Scientist: The target is a DUF4304 domain-containing protein from Actinomycetes, and the binder is a nanobody.

The target sequence is MTRRAPWRAPAWFARPAPRILFLRRLADCGIQIREVRVPFRRYRGGFAFAIRLDVADLPVQTITIVFSLACPESPHVYTDGPSDSPHRYSDGALCMWYPADPGERRWNRSDGAPALLGHIVAHLLREEWWRRTGEWPGCEVIHA

The starting nanobody is EVQLVESGGGLVQAGGSLRLSCVASGIVIMFSEMAWYRQPPGNERDWVATIDDDELTYADSVKGRFTVSRDNAKNTLYLQMNSLEPEDTATYYCWDNDDKIWGQGTLVTVSS

Structure prediction before any mutation:
Amino acid sequence: MTRRAPWRAPAWFARPAPRILFLRRLADCGIQIREVRVPFRRYRGGFAFAIRLDVADLPVQTITIVFSLACPESPHVYTDGPSDSPHRYSDGALCMWYPADPGERRWNRSDGAPALLGHIVAHLLREEWWRRTGEWPGCEVIHA
Amino acid sequence: EVQLVESGGGLVQAGGSLRLSCVASGIVIMFSEMAWYRQPPGNERDWVATIDDDELTYADSVKGRFTVSRDNAKNTLYLQMNSLEPEDTATYYCWDNDDKIWGQGTLVTVSS
Repeated sequence: MTRRAPWRAPAWFARPAPRILFLRRLADCGIQIREVRVPFRRYRGGFAFAIRLDVADLPVQTITIVFSLACPESPHVYTDGPSDSPHRYSDGALCMWYPADPGERRWNRSDGAPALLGHIVAHLLREEWWRRTGEWPGCEVIHA
Repeated sequence: EVQLVESGGGLVQAGGSLRLSCVASGIVIMFSEMAWYRQPPGNERDWVATIDDDELTYADSVKGRFTVSRDNAKNTLYLQMNSLEPEDTATYYCWDNDDKIWGQGTLVTVSS
């Protein structure tokens, strides 16, 4: 017996207008953006772009943001900056939130591109603090 | 600005091993087709190995002896060279095929 695959809506980034609007919101923040090639197997059909991050208290670095068809609403975020961190995935992606965290602690697409930038910068600043001090900001404040 | 910086070259005896490193900045190498080339003294640059996502390819002259790999967390490309021969003597270059950027090169000398 042959089962037909259910019809699936295209990812939000499959259409040009939502992609352009998303990137325009970052450009409005003064961010230079470069489209990035999406690797075949891991992120086939995805949407990826790089930004140059030049903010106070961080090394200048290139951030690559990847939306995949498997997780179209939750990006993987990579950097060419310092790699030492207690909160990265094994492939180097920033571990900025947990899936079980409250919505206000996670990024959602409705929050927009500037909010995603805020999460990225905050995470990288926590990493720099940890590299300097050995302590992760916030984790030592949360005690029972 | 994209930069690729190779290291790990040096003098080694035939039959020996070396690991070359290529540290990238200005890009995240996971999203580029990366390659190693080498230029023997007095000769043109020859292709050695390529990595694109999980696809690895090698020149026939190095198959079974050389292994290209990367550490995405460190943004670093590697070339593990085993069973080195005098014919492997060359300056080794890291290449980003998507951005068309070369590294500065690192010299490998294999003595008899």

What does the site look like?

Colleague: It combines a strand surface, including Thr62, Thr64, Val66, Tyr78 and Thr79, with loops carrying Val36, Pro39, Phe40, Asp80 and several arginines: Arg34, Arg37, Arg41 and Arg42. The nanobody's CDR1 lies against the strands, while aspartates from CDR2 and CDR3 face the arginine-rich loop. Numbering is sequential along each chain, with no antibody scheme. The structures and binding effects here are all computed, not measured.

Scientist: The first step is Phe31Met, in the nanobody's CDR1. What happens?

Colleague: It is predicted to bind more weakly than the start. Phe31 nestles among the target's Val36, Pro39, Tyr43, Thr64, Val66 and Tyr78, and with methionine no reliable binding arrangement emerges. Methionine is hydrophobic too, but a flexible chain probably fills this space less well than a flat ring.

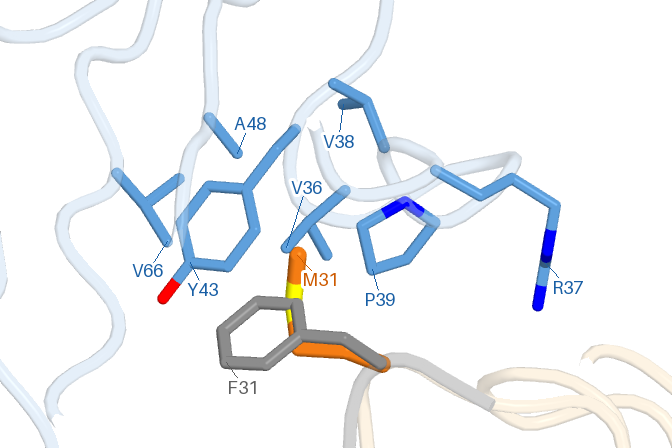
Phe31Met is shown near the target's Val36, Pro39, Tyr43 and Val66, with the old side chain gray, the new one orange and target residues blue. These views use one predicted model apiece and draw its polar contacts as dashes; some don't hold up in repeat predictions, and the text doesn't count them.

Scientist: What about Gly26Glu with Phe31Tyr, both in CDR1?

Colleague: That pair is predicted to bind far more weakly. Gly26 hydrogen-bonds through its backbone to the target's Thr62 and Asp80, so a glutamate there could put like charges together. But the variant's placement is uncertain, and this step cannot separate the two changes.

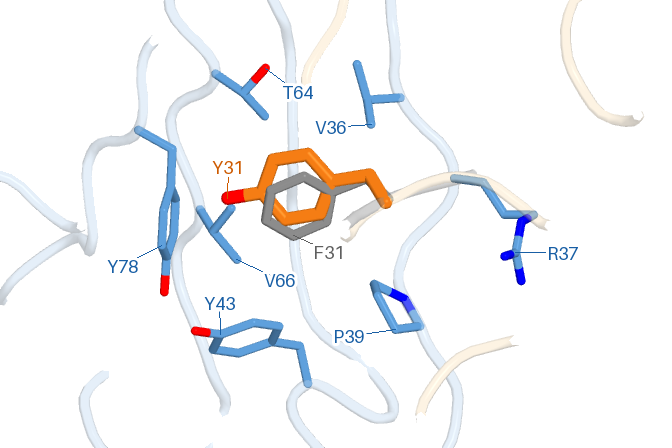
Phe31Tyr, with the variant laid onto the earlier pose, is shown by the target's Val36, Pro39, Val66 and Tyr78.

Scientist: And Phe31Tyr alone?

Colleague: Again the prediction is much weaker binding, with no dependable pose. The added hydroxyl is enough, perhaps because it crowds a largely nonpolar pocket or finds no partner there. Gly26Glu's own effect remains unknown.

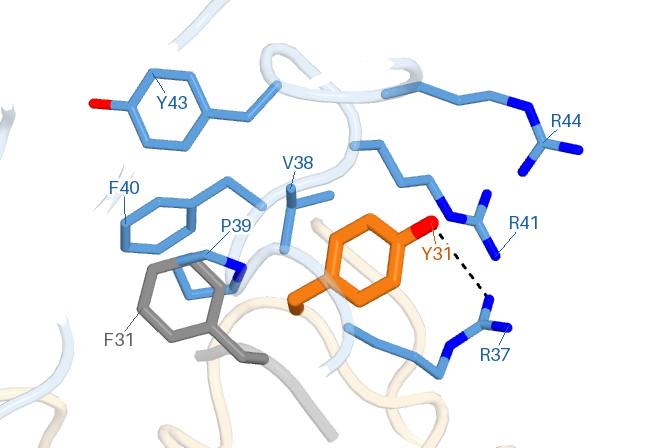
Phe31Tyr is shown with the target's Arg37, Pro39, Phe40 and Tyr43.

Scientist: How does Phe31Trp fare alongside Asp99Thr in CDR3?

Colleague: Predicted binding is far weaker. Tryptophan may be too large for the pocket, and threonine cannot keep Asp99's salt bridge to the target's Arg34. With no trustworthy complex to inspect, either could be responsible.

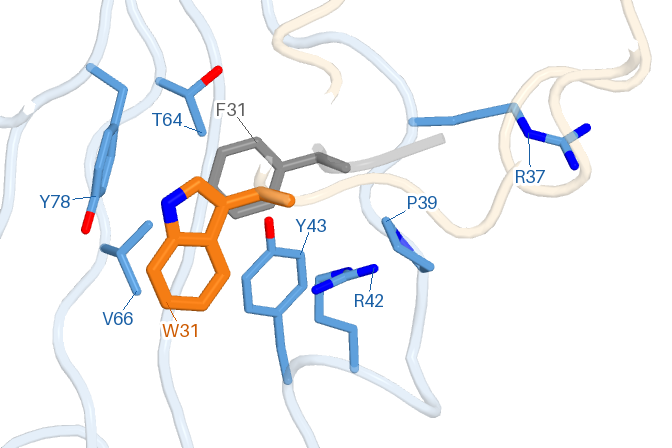
Phe31Trp is shown near the target's Pro39, Tyr43, Val66 and Tyr78.

Scientist: Suppose we take Asp54Trp, in CDR2?

Colleague: This one is predicted to bind much more weakly. Asp54 has no lasting contact with the target, and the variant has no settled pose, so contacts don't explain the loss. Losing negative charge near the arginines, or distorting CDR2, are possibilities.

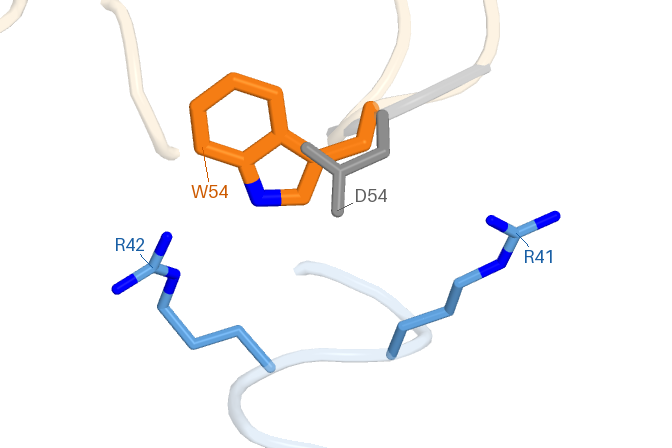
Asp54Trp, with the variant laid onto the earlier pose, is shown beside the target's Arg41 and Arg42.

Scientist: What does Phe31Ala do?

Colleague: It is expected to bind far more weakly, and cannot be placed with confidence. A methyl group would leave most of the ring's space between the target's Val36, Val66 and Tyr78 empty.

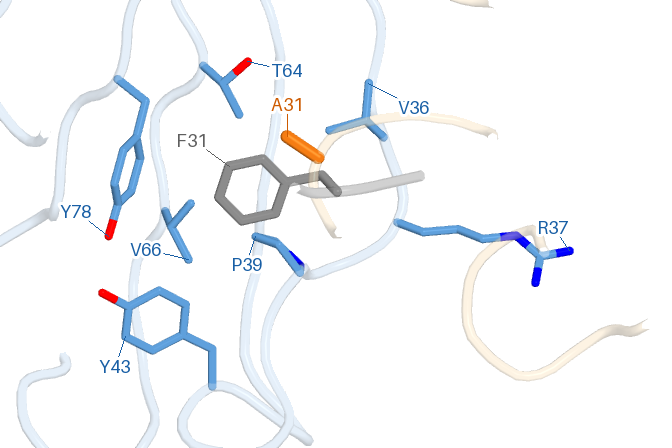
Phe31Ala is shown among the target's Val36, Pro39, Val66 and Tyr78.

Scientist: And Phe31Lys?

Colleague: Much weaker binding is predicted here too, without a clear pose. Lysine would bring a positive charge into a hydrophobic patch bordered by the target's arginines, which is likely costly. The starting design remains the running best.

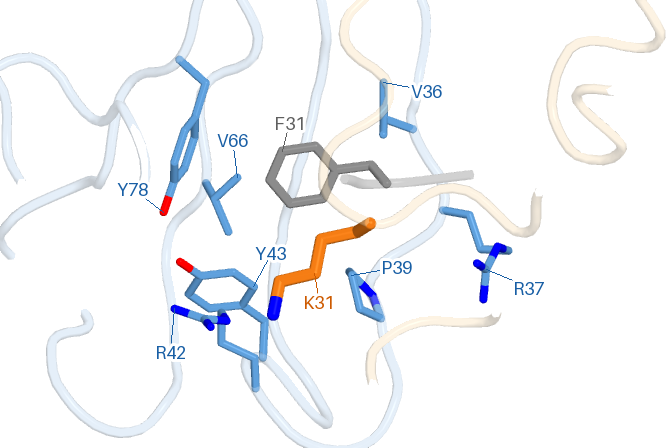
Phe31Lys, with the variant laid onto the earlier pose, is shown near the target's Val36, Arg37, Val66 and Tyr78.

Scientist: What comes of Asp98Gln, in CDR3?

Colleague: It is predicted to bind more tightly, and becomes the running best. Asp98 forms a salt bridge with the target's Arg37, whereas glutamine only grazes Arg34 and Arg37. The contacts don't account for the gain. Since the nanobody's Asp52 also pairs with Arg37, a second acid may add little for the cost of shedding its water.

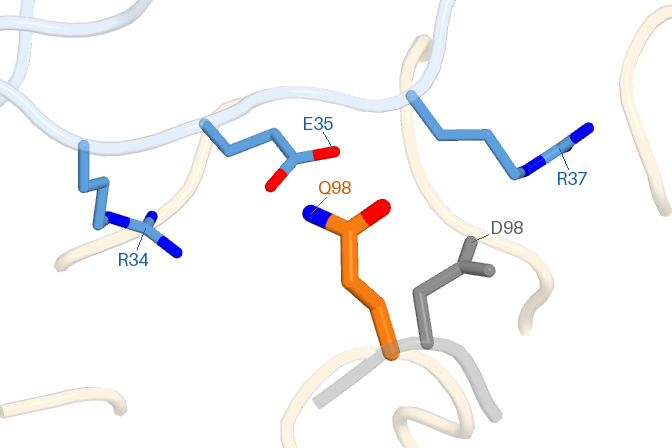
Asp98Gln is shown with the target's Arg34, Glu35 and Arg37.

Scientist: Building on that, how about Asp52Leu in CDR2 with Asp99Gly in CDR3?

Colleague: Together they are predicted to bind more weakly than the running best. Leu52 rests against the target's Pro39 and Phe40, but the salt bridges to Arg37 and Arg34 both go. CDR1 also shifts, gaining contacts with the target's Val38 and Asp91 while losing those with Val36, Thr62 and Thr64. The new packing apparently doesn't compensate, though neither change can be singled out.

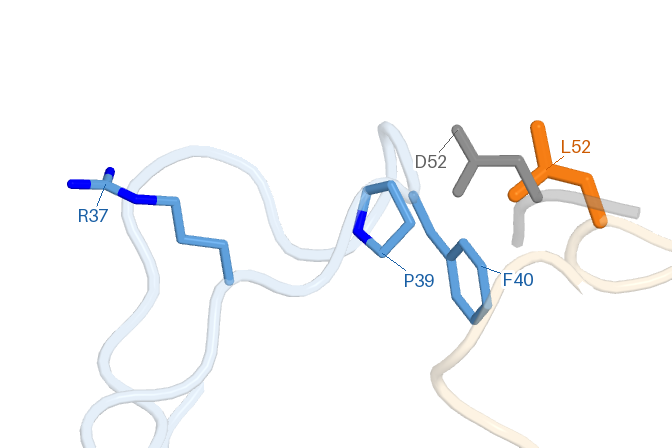
Asp52Leu is shown beside the target's Arg37, Pro39 and Phe40.

Scientist: And Ile27Thr in CDR1 with Asp52Glu?

Colleague: The pair is predicted to bind much more weakly, with no convincing pose. Ile27 only skims the target's Arg34, Thr62 and Asp80. Glutamate keeps Asp52's charge, but its extra length might spoil the pairing with Arg37. The polar threonine could equally be the cause.

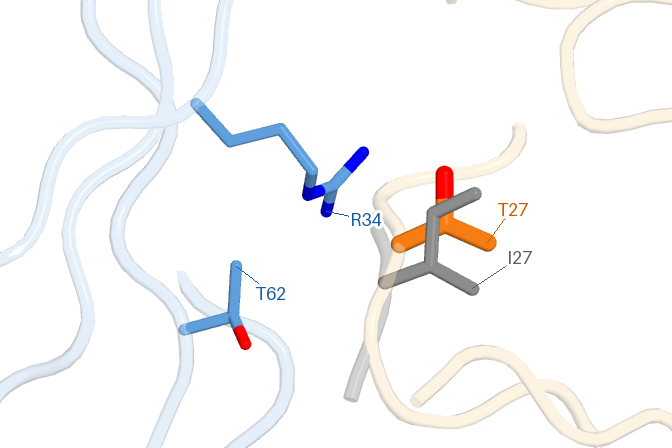
Ile27Thr is shown near the target's Arg34 and Thr62.

Scientist: What happens with Asp53Trp, in CDR2?

Colleague: The prediction is far weaker binding. In the running best, Asp53 lies against the target's Pro39 and engages Arg42 through a salt bridge and a hydrogen bond to its backbone. The tryptophan variant finds no reliable position, which could reflect either those lost bonds or the added bulk.

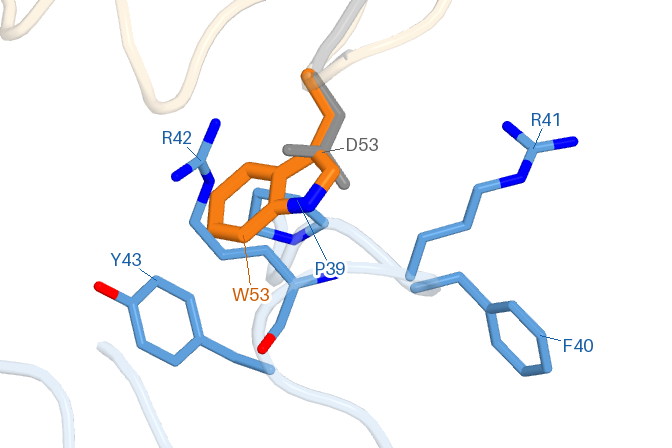
Asp53Trp, with the variant laid onto the earlier pose, is shown by the target's Pro39, Phe40, Arg41 and Arg42.

Scientist: And Asp53Gly?

Colleague: That is predicted to bind more tightly, so it joins Gln98 in the running best. Glycine merely brushes Pro39 and Phe40, but the nanobody's Met30, Phe31 and Asp54 now all meet the target's Phe40. An unfavorable approach between the nanobody's Arg70 and the target's Arg42 also disappears. Phe31 loses Pro39, and Gly26 loses a backbone hydrogen bond to the target's Arg34. Removing the side chain seems to make room for Phe40, which suggests bulk was tryptophan's problem.

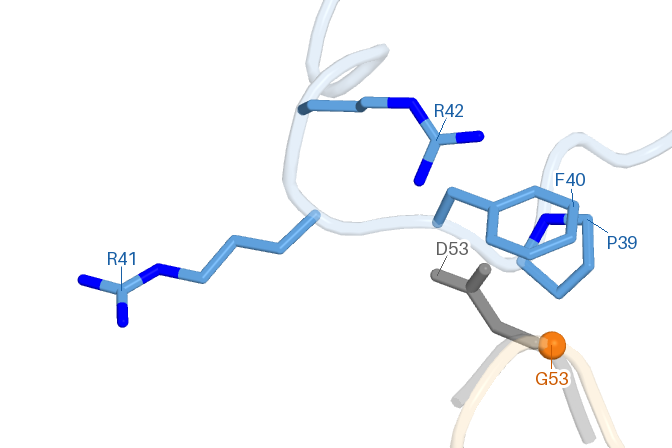
Asp53Gly is shown with the target's Pro39, Phe40, Arg41 and Arg42.

Scientist: What about Ile27Thr with Val28Ile, in CDR1?

Colleague: They are predicted to bind far more weakly. Thr27 gains a backbone hydrogen bond to the target's Asp80. Ile28 keeps valine's contacts with Tyr78, Thr79 and Asp80 but loses Thr64, and the nanobody's framework Asn75 parts from Asp80. The larger residue may lift the loop, but threonine is also in the earlier losing pair, so the cause stays open.

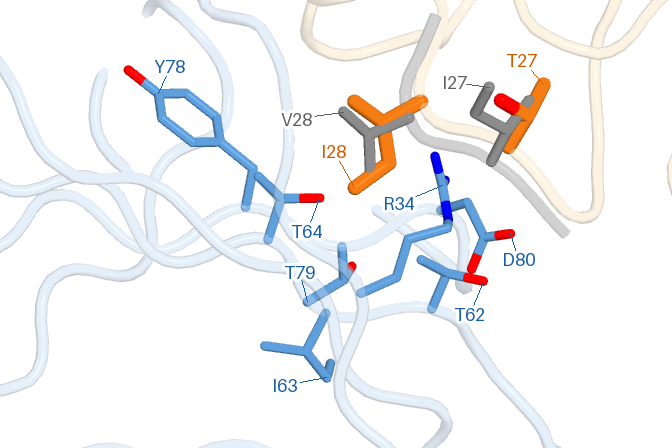
Val28Ile and Ile27Thr are shown near the target's Thr62, Thr64, Tyr78, Thr79 and Asp80.

Scientist: How does Asn97Lys in CDR3 do?

Colleague: Predicted binding is essentially unchanged, and the change isn't kept. Neither residue makes a sustained contact with the target, which probably explains why the charge is tolerated. Val28 loses its contact with the target's Asp80, at no evident cost.

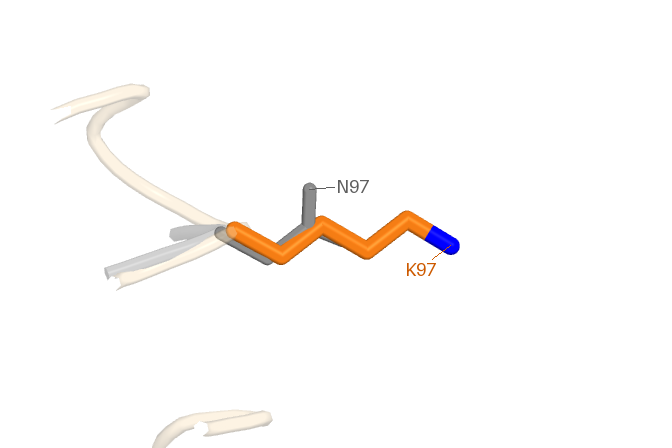
Asn97Lys is shown with no target residue close enough to be drawn.

Scientist: What does Phe31Leu give?

Colleague: A design predicted to bind much more weakly, with its placement in doubt. Phe31 now touches the target's Val36, Val38, Phe40, Thr64, Val66 and Tyr78. Leucine is hydrophobic but smaller and branched, so, as with methionine, the ring's shape seems to be what is missing.

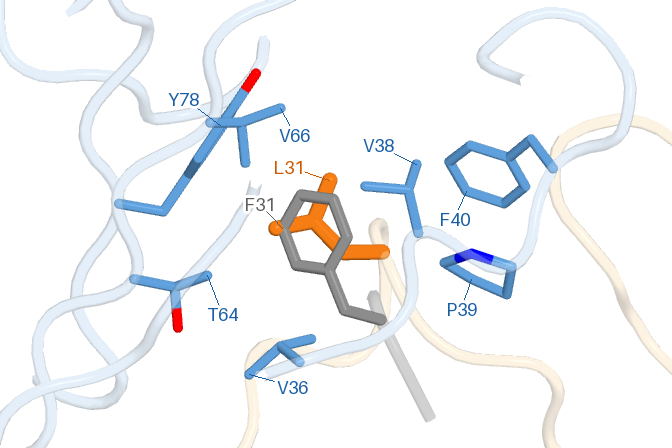
Phe31Leu is shown among the target's Val36, Phe40, Val66 and Tyr78.

Scientist: And Val28Asn?

Colleague: It is expected to bind far more weakly. Asparagine hydrogen-bonds to the backbone of the target's Thr79, but gives up valine's close fit against Thr64, Tyr78, Thr79 and Asp80. The nanobody's Arg70 also comes to touch the target's Phe40. Nonpolar packing appears to be worth more here than the new polar bond.

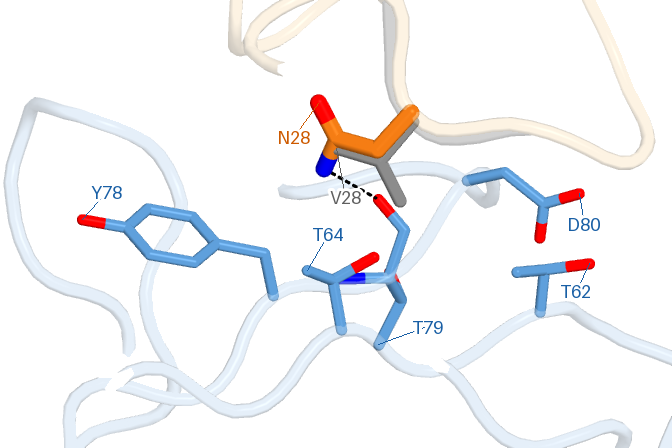
Val28Asn is shown with the target's Thr64, Tyr78, Thr79 and Asp80.

Scientist: What happens with Gly53Tyr?

Colleague: Far weaker binding is predicted. Tyrosine reaches the target's Pro39, Arg42 and Tyr43 and hydrogen-bonds to Arg42, while Gly26 regains its bond to Arg34. Yet Met30, Phe31 and Asp54 all lose the target's Phe40. This supports the idea that empty space at position 53 is worth more than the contacts a side chain makes there.

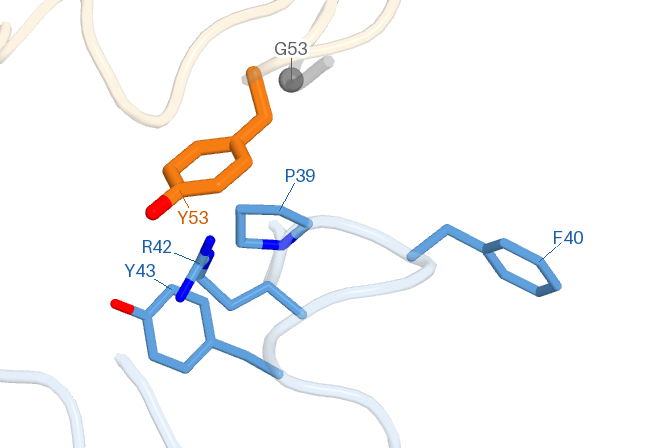
Gly53Tyr is shown beside the target's Pro39, Phe40, Arg42 and Tyr43.

Scientist: And Ile27Val with Ser32Asn, both in CDR1?

Colleague: This pair is predicted to bind more tightly and is carried forward. Val27 makes a backbone hydrogen bond to the target's Asp80, though Val28 loses touch with that residue. Asn32 lightly meets Arg37, where serine had no steady partner. Phe31 regains Pro39 and adds a backbone hydrogen bond to Arg37, and Gln98 settles against Arg37 too. Thr27 makes the same Asp80 bond in a losing design, so that bond is unlikely to be the whole explanation, and neither change can claim the gain alone.

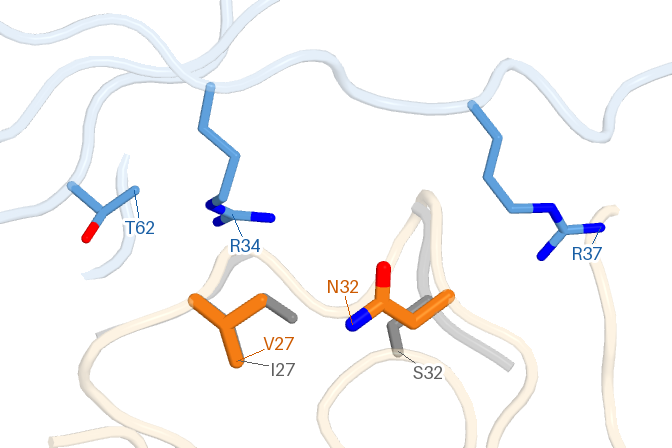
Ile27Val and Ser32Asn are shown with the target's Arg34, Arg37 and Thr62.

Scientist: Which design is best overall?

Colleague: That last one, carrying Ile27Val, Ser32Asn, Asp53Gly and Asp98Gln. It is predicted to bind far more tightly than the start, and its interface is modelled with confidence.

Its sequence is EVQLVESGGGLVQAGGSLRLSCVASGVVIMFNEMAWYRQPPGNERDWVATIDGDELTYADSVKGRFTVSRDNAKNTLYLQMNSLEPEDTATYYCWDNQDKIWGQGTLVTVSS

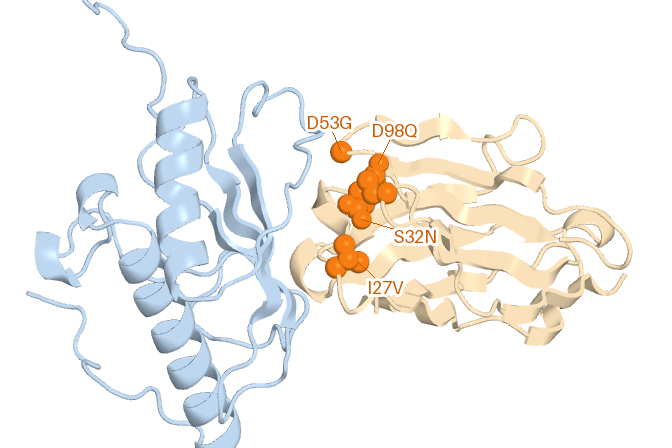
The final complex is shown with the target pale blue, the nanobody pale orange and the side chains that differ from the start as orange spheres.

Scientist: So what does this target want from a binder?

Colleague: The predictions favor a closely fitted CDR1. Phenylalanine at position 31 fills the pocket formed by the target's Val36, Pro39, Phe40, Thr64, Val66 and Tyr78. A small nonpolar valine at 28 and Met30 flank Tyr78, while the backbones of Gly26 and Val27 bond to the target's Asp80, with Gly26 also holding Thr62.

At the arginine-rich loop, they favor glycine at 53, apparently letting the binder gather around Phe40. The best design keeps Asp52 paired with the target's Arg37 and Glu55 with Arg41, and has neutral amides at 32 and 98. Its framework adds Asn75 against the target's Asp80 and a backbone bond from Ala73 to Ser83.

The predictions argue against replacing Phe31, even with a close relative, against a polar residue at 28, and against large aromatics at 53 or 54. They also caution against matching every arginine with an acid: two of the changes that tighten predicted binding remove a salt bridge.